# Fitting a nanobody to an acidic patch on an ArsR-type protein

The chemical problem here is how to cover a surface where carboxylates are mixed in with exposed aromatic rings. Burying an acid costs it its water, so it generally needs a polar partner in return, while a ring suits nonpolar company. The target is a bacterial HTH ArsR-type domain-containing protein, and the binder is a 119-residue nanobody.

Target: MSMQPGDETESTPHRHPPRSASGQPPASAMERTAQLFRALGDTPRLRLLHLLLEGEWCVSELVATTGEKFSTMSQRLRILRSEGLVNRRRDGNHIFYSLQDQHVADLIRTAVAHAMELESVDVPIDPNTDAD

Starting nanobody: EVQLVESGGGVVQPGGSLRLSCAASGSIDRIYRMAWYRQAPGKQRELVALILSSGITGSADSVKGRFTISRVNAKDTVYLQMNSLRPEDTALYYCYMYMKVFGERGGYWGQGTLVTVSS

A model of the two together, with the target as the first chain:
Amino acid sequence: MSMQPGDETESTPHRHPPRSASGQPPASAMERTAQLFRALGDTPRLRLLHLLLEGEWCVSELVATTGEKFSTMSQRLRILRSEGLVNRRRDGNHIFYSLQDQHVADLIRTAVAHAMELESVDVPIDPNTDAD
Amino acid sequence: EVQLVESGGGVVQPGGSLRLSCAASGSIDRIYRMAWYRQAPGKQRELVALILSSGITGSADSVKGRFTISRVNAKDTVYLQMNSLRPEDTALYYCYMYMKVFGERGGYWGQGTLVTVSS
């Protein structure tokens, strides 16, 4: 009998790697950062993370919005959670997902904004940002 | 202090129609999405349909083509038009809104409105 499923409903606090004596991030932090970017290199994952910028969602809401199969969405969320990009919590009979923390949210928001500028498409632009 | 008030439930024969409505009241900073859920006796609460602030909608497969969600932007009100009702649609229907209130994001539920489909 499994004794651990309920413990997975709480958000995991963000952890920062220890710093070396010189103030440089340790080599393990650079490797984890590289792994993070590899995990983000997937269009369906990025679309999902972008939806999560607006707060927490349950799997049914994501399925209804995207039109993808429930099993596909559930597996993608499991992968993103294992990569430290999303948190999972249970509220009654529903399971909700959200971005891991504000650092992840900022990363996704900035990356998408930058990519939209490179494509030179019409994008709502912050008034303090040059549109070149 | 934020309240979701549902209305429109009732008893209807198979093949009939009902329109549910839900209005949000109170000091609301922003509504991100609105939805209808339902719970039949002995079953888990399940999503029926949702609508984003952008107007994009989604729905459960079991109600596609029969139920339509819509909203009135100026009134923070969401509707569910239910057509071609079946006995298996009998449930307590809950309004749900994910919104920002006093700077904090969260989900809010109405108390439910009963829909009974029977002859």

Numbering is sequential along each chain, not by an antibody scheme. All structures and binding changes here are computed, reflecting how a model rates each variant's interface, and none is measured.

At the start, the nanobody's Arg33 and Tyr37 meet target Glu61, its Leu52 rests on target Trp57, and its Gln44 and Arg45 reach target Asn93 and His94. Each step mutates the parent sequence, meaning the best design so far.

## Step 1: M99N + F102N + R105L

In CDR3, Met99 and Phe102 have no consistent target contact, while Arg105 hydrogen-bonds to the backbone of target Leu53. With these mutations, predicted binding holds steady. Neither asparagine finds a partner, and Leu105 only grazes target Gly55. The arginine's hydrogen bond looks dispensable in this combination. The parent stays.

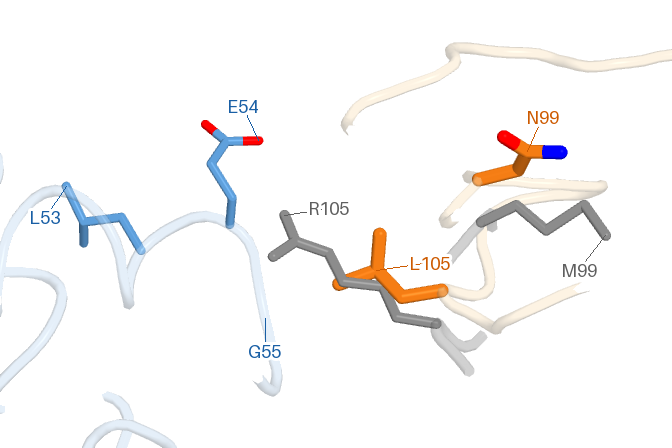
R105L and M99N near target Leu53, Glu54 and Gly55, with old side chains gray, new ones orange and target residues blue. Throughout, dashed lines are the polar contacts of just the one model drawn; the text goes by what most predictions agree on, which may be fewer bonds.

## Step 2: R33K

Arg33 in CDR1 forms a salt bridge with target Glu61, hydrogen-bonds to the Glu56 backbone and lies against Trp57. The R33K variant is predicted to show stronger binding than the parent.

Lys33 keeps both polar interactions and leans on Glu61 instead of Trp57. The pose shifts: binder Tyr37 meets target His94, Tyr96 meets target Phe96, and the Arg45 backbone bonds to target Asn93, while Tyr32 leaves target Glu54. The slimmer cation probably lets the nanobody settle against the target's strands without giving up the charge pair. R33K is carried forward.

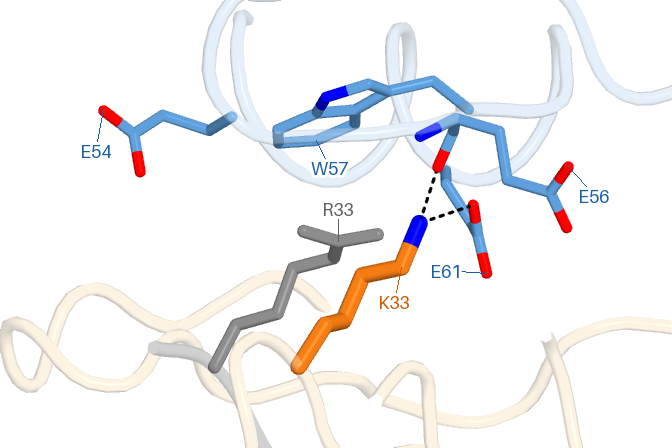
R33K with target Glu54, Glu56, Trp57 and Glu61.

## Step 3: S59N

Ser59 in CDR2 just brushes target Ala64. The binder bearing S59N is predicted to engage the target about as tightly as the parent does. Asparagine makes the same glancing contact, and an alanine methyl offers its amide nothing to bond with. The parent keeps serine.

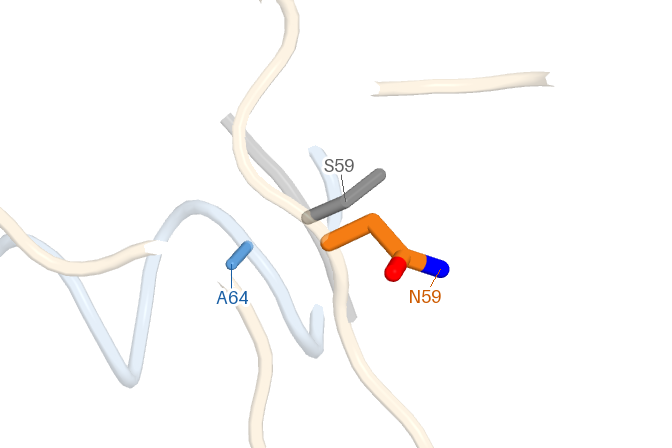
S59N beside target Ala64.

## Step 4: Y98S

Tyr98 in CDR3 lies over target Gly55 and Glu56. With Y98S, modelled binding improves.

Ser98 itself makes no lasting contact, but binder Tyr32 now covers target Glu54 and Gly55, and Tyr96 hydrogen-bonds to target Arg89. The large ring may have been keeping its neighbours from seating, so a residue that touches the target is not necessarily helping. Y98S joins R33K in the parent.

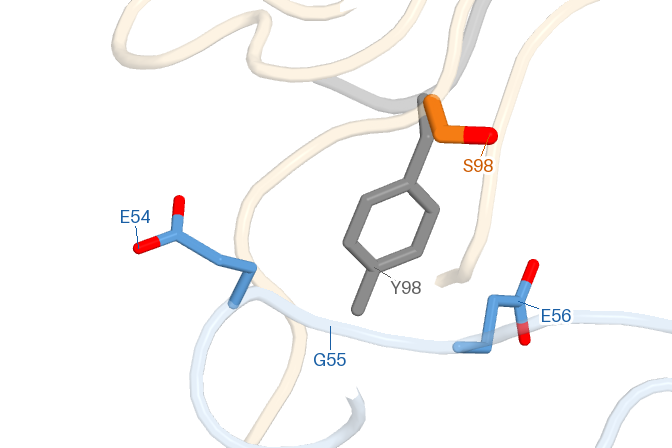
Y98S with target Glu54, Gly55 and Glu56.

## Step 5: Y32F + L50D + F102Y

Tyr32 covers target Glu54 and Gly55 and hydrogen-bonds to the Glu56 backbone. Leu50 in CDR2 sits against target Trp57 and Glu61, and Phe102 now touches target Asp101. This variant is expected to show far weaker binding than the parent.

The model cannot place it reliably, so there are no new contacts to read. My suspect is Asp50, which would put a carboxylate beside Glu61 and remove nonpolar cover from Trp57, but the mutations are not separated. None is kept.

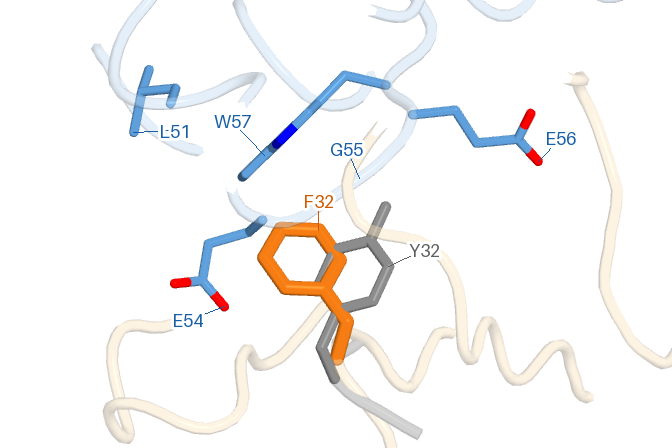
Y32F, with the variant laid onto the parent's pose, near target Leu51, Glu54, Gly55, Glu56 and Trp57.

## Step 6: G58S + V101I + F102Y

Gly58 in CDR2 skims target Ala64 and Thr65, Val101 has no regular partner, and Phe102 rests on target Asp101. The binder bearing all three mutations is expected to engage the target as tightly as the parent does.

Ser58 hydrogen-bonds to target Thr65, and Tyr102 to target Gln102. Ile101 nestles against target Leu53, Gly55 and Ala105 and pairs backbones with Leu99. CDR1 and CDR2 also gain backbone bonds with target Glu54. However, the contacts of Tyr32 with target Gly55, Leu47 with target Ser60 and Tyr96 with target Arg89 disappear, so gains and losses may cancel. The parent is unchanged.

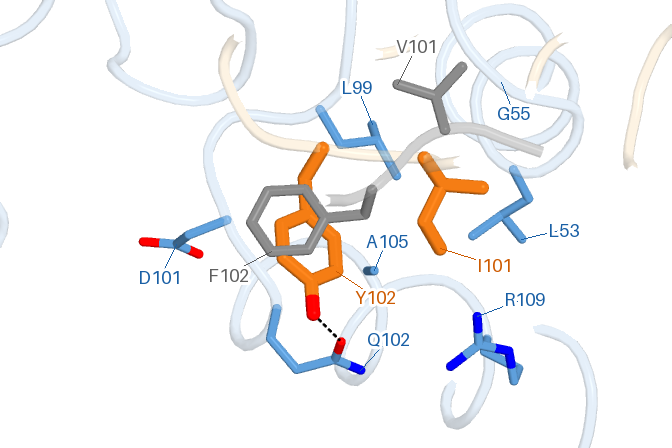
F102Y and V101I among target Leu53, Gly55, Leu99, Asp101, Gln102, Ala105 and Arg109.

## Step 7: L52F

Leu52 in CDR2 lies against target Trp57. With L52F, predicted binding weakens.

Phe52 reaches both Trp57 and Glu54, but the framework loses the Arg45 backbone bond to target Asn93 and the contact of Trp109 with target Asp91. In this background, the larger ring may tilt the nanobody off the other end of the site. Leucine stays.

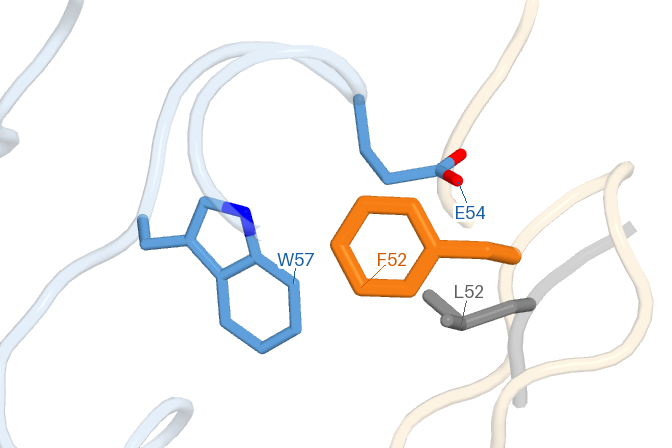
L52F with target Glu54 and Trp57.

## Step 8: Y32A

Tyr32 in CDR1 touches target Glu54 and Gly55 and bonds to the Glu56 backbone. The Y32A variant is predicted to bind on par with the parent.

Ala32 retains only Glu54, and the bond from Tyr96 to target Arg89 also goes. Despite its contacts, the tyrosine apparently contributes little net benefit. The mutation is not adopted.

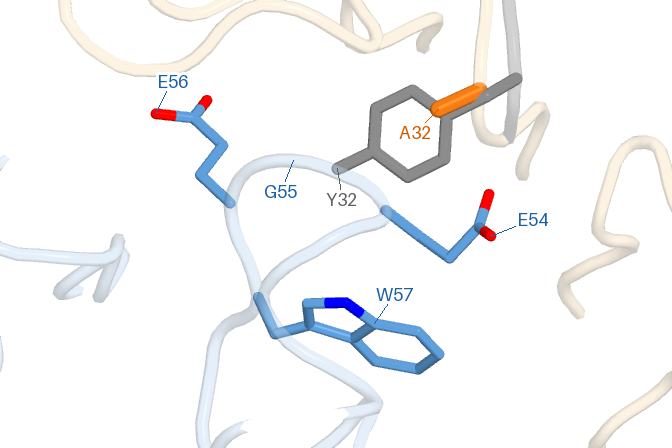
Y32A with target Glu54, Gly55, Glu56 and Trp57.

## Step 9: S59D + K100N + G106Y

All three old residues make only light contact: Ser59 with target Ala64, Lys100 with target Leu53 and Glu54, and Gly106 with target Glu56 and Arg89. The binder bearing these mutations is predicted to engage the target less tightly than the parent does.

Asn100 bonds to the target's Glu54 backbone, Asp59 and Tyr106 remain marginal, and Tyr37 no longer packs against target Glu61. Adding an acid and removing a lysine could hurt against this acidic surface, as could losing the glycine. The set is dropped.

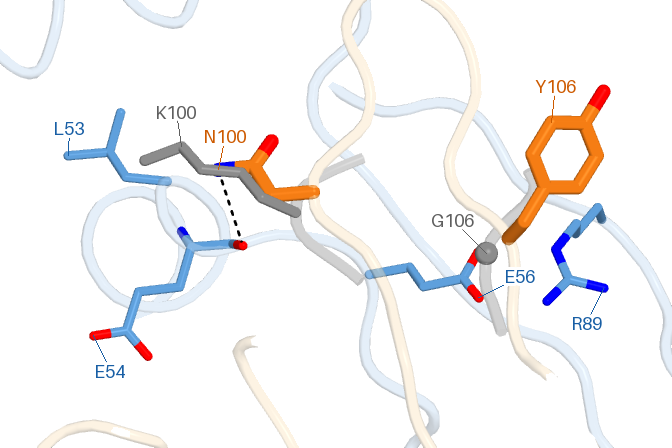
K100N and G106Y near target Leu53, Glu54, Glu56 and Arg89.

## Step 10: G106N

Gly106 in CDR3 passes lightly by target Glu56 and Arg89. With G106N alone, computed binding weakens sharply.

Asn106 holds no contact, and binder Arg105 ends up near target Arg109, a like-charge pairing. Glycine may permit a loop shape or close approach that larger residues disturb, which would also fit the previous step. Gly106 stays.

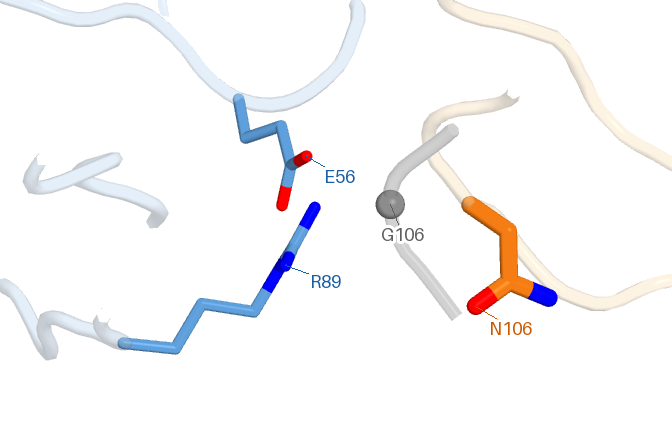
G106N with target Glu56 and Arg89.

## Step 11: F102N + G106K + G107Y

Phe102 touches target Asp101, and both glycines skim target Glu56 and Arg89. This variant is predicted to show much weaker binding than the parent.

Tyr107 does settle against Glu56 and Arg89, but Asn102 and Lys106 find no partners, and Tyr32 loses target Gly55. Replacing Gly106 is again a plausible cause, though the other mutations may contribute. The parent stands.

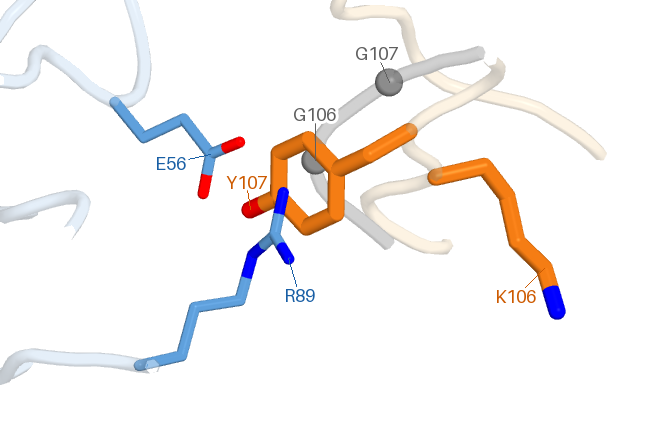
G107Y and G106K near target Glu56 and Arg89.

## Step 12: L50F + L52S + S59A

In CDR2, Leu50 contacts target Trp57 and Glu61, Leu52 contacts Trp57, and Ser59 brushes Ala64. The binder bearing this trio is expected to engage the target less tightly than the parent does.

Phe50 extends to target Thr65, while Ala59 remains peripheral. Ser52 and Ser53 hydrogen-bond to target Glu54 and Arg45 bonds to the target's Asp91 backbone, but Tyr96 releases target Arg89. The new polar bonds may not repay uncovering Trp57 at position 52, or Phe50 may be too bulky. Nothing is carried forward.

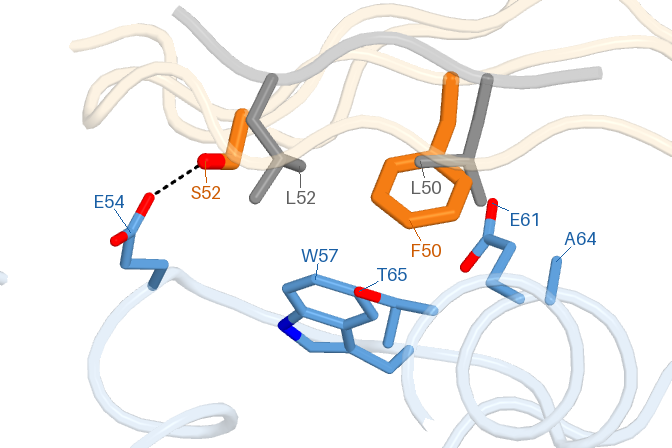
L50F and L52S with target Glu54, Trp57, Glu61, Ala64 and Thr65.

## Step 13: Y32K

Tyr32 spans the target's Glu54 to Glu56 stretch. With Y32K, predicted binding is essentially unchanged.

Lys32 touches Glu54 without forming a salt bridge, and Phe102 picks up target Ala105. As with alanine, the position seems tolerant, and simply putting a cation near an acid brings no evident gain. The parent keeps tyrosine.

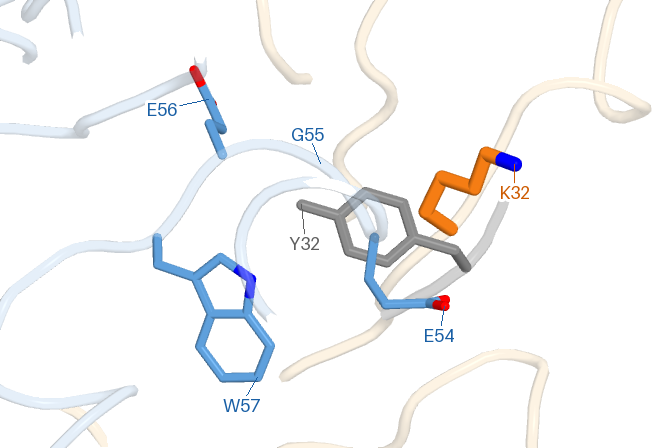
Y32K with target Glu54, Gly55, Glu56 and Trp57.

## Step 14: Y32P + L52F + S59F

Tyr32 contacts target Glu54 through Glu56, Leu52 rests on target Trp57, and Ser59 grazes target Ala64. This variant is expected to show stronger binding than the parent.

Pro32 hardly reaches Glu54, while Phe52 spreads across Glu54, Gly55 and Trp57. The rest of CDR2 closes in: Ser54 hydrogen-bonds to target Glu54, Ile56 packs against it, and the Thr57 and Phe59 backbones bond to target Thr65 and Ala64, respectively. Tyr37 loses its packing on target Glu61.

L52F alone was unfavorable, so context matters. Removing Tyr32 may free room for Phe52, although no variant tests that pair by itself. All three mutations enter the parent.

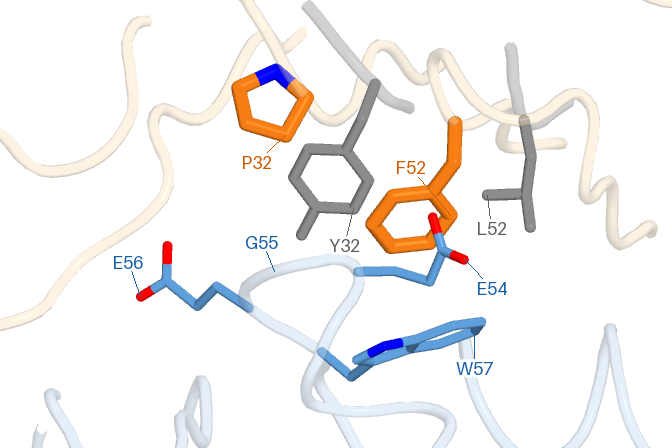
Y32P and L52F with target Glu54, Gly55, Glu56 and Trp57.

## Step 15: L50F

Leu50 still sits against target Trp57 and Glu61. The binder bearing L50F is predicted to engage the target less tightly than the parent does.

Phe50 touches the same two residues. Arg45 gains contacts with target His94, and Gly103 bonds to target Ser98, but the backbone bonds from Thr57 and Phe59 vanish. The extra bulk probably props CDR2 away from the target helix. Leucine is retained.

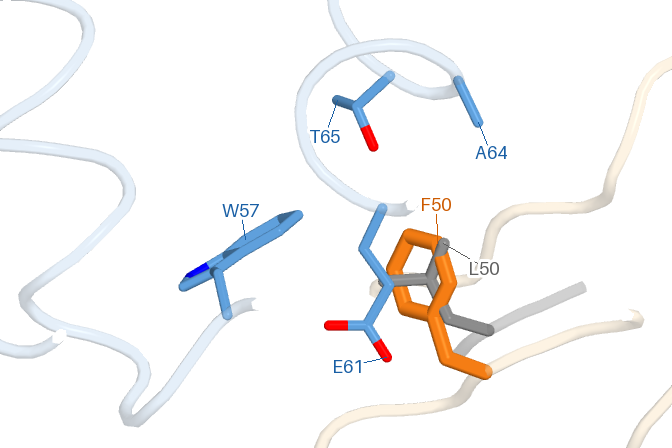
L50F with target Trp57, Glu61, Ala64 and Thr65.

## What this target wants from a binder

The best design is Y32P + R33K + L52F + S59F + Y98S. Its interface is confidently modelled, and its predicted binding is far better than that of the start.

Final nanobody: EVQLVESGGGVVQPGGSLRLSCAASGSIDRIPKMAWYRQAPGKQRELVALIFSSGITGFADSVKGRFTISRVNAKDTVYLQMNSLRPEDTALYYCYMSMKVFGERGGYWGQGTLVTVSS

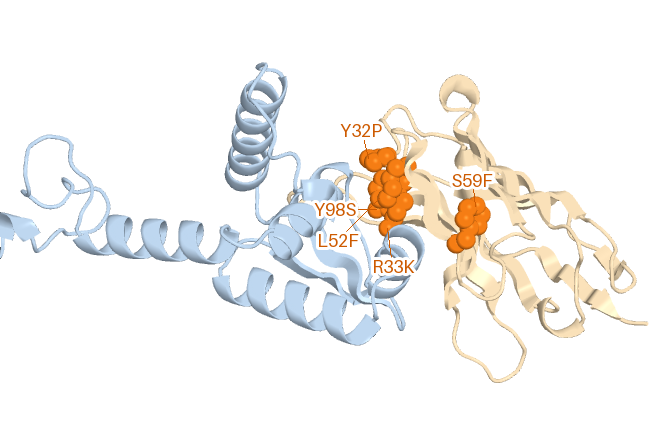
The whole final complex, with the target pale blue, the binder pale orange and side chains that differ from the start as orange spheres.

The predictions favor a cation for target Glu61, with lysine preferred to arginine at binder position 33 and Tyr37 adding a hydrogen bond. Target Trp57 suits nonpolar cover: leucine at 50, and phenylalanine at 52 when accompanied by Pro32 and Phe59. That combination also seats CDR2 on target Glu54, Ala64 and Thr65. Position 98 does better with a small polar side chain, and in the final model Ser98 hydrogen-bonds to target Glu56.

At the other end, binder Gln44, Arg45, Tyr96 and Trp109 hold the target's Arg89 to Phe96 stretch with hydrogen bonds and packing. These were never mutated, so their importance is inferred from contacts alone.

The predictions argue against replacing Gly106, enlarging Leu50 to phenylalanine, or adding Phe52 by itself. An acid at 50 and a serine at 52 are also suspect, though each was tried only alongside other mutations. Throughout, extra contacts at the mutated residue are a poor guide unless the rest of the interface stays seated.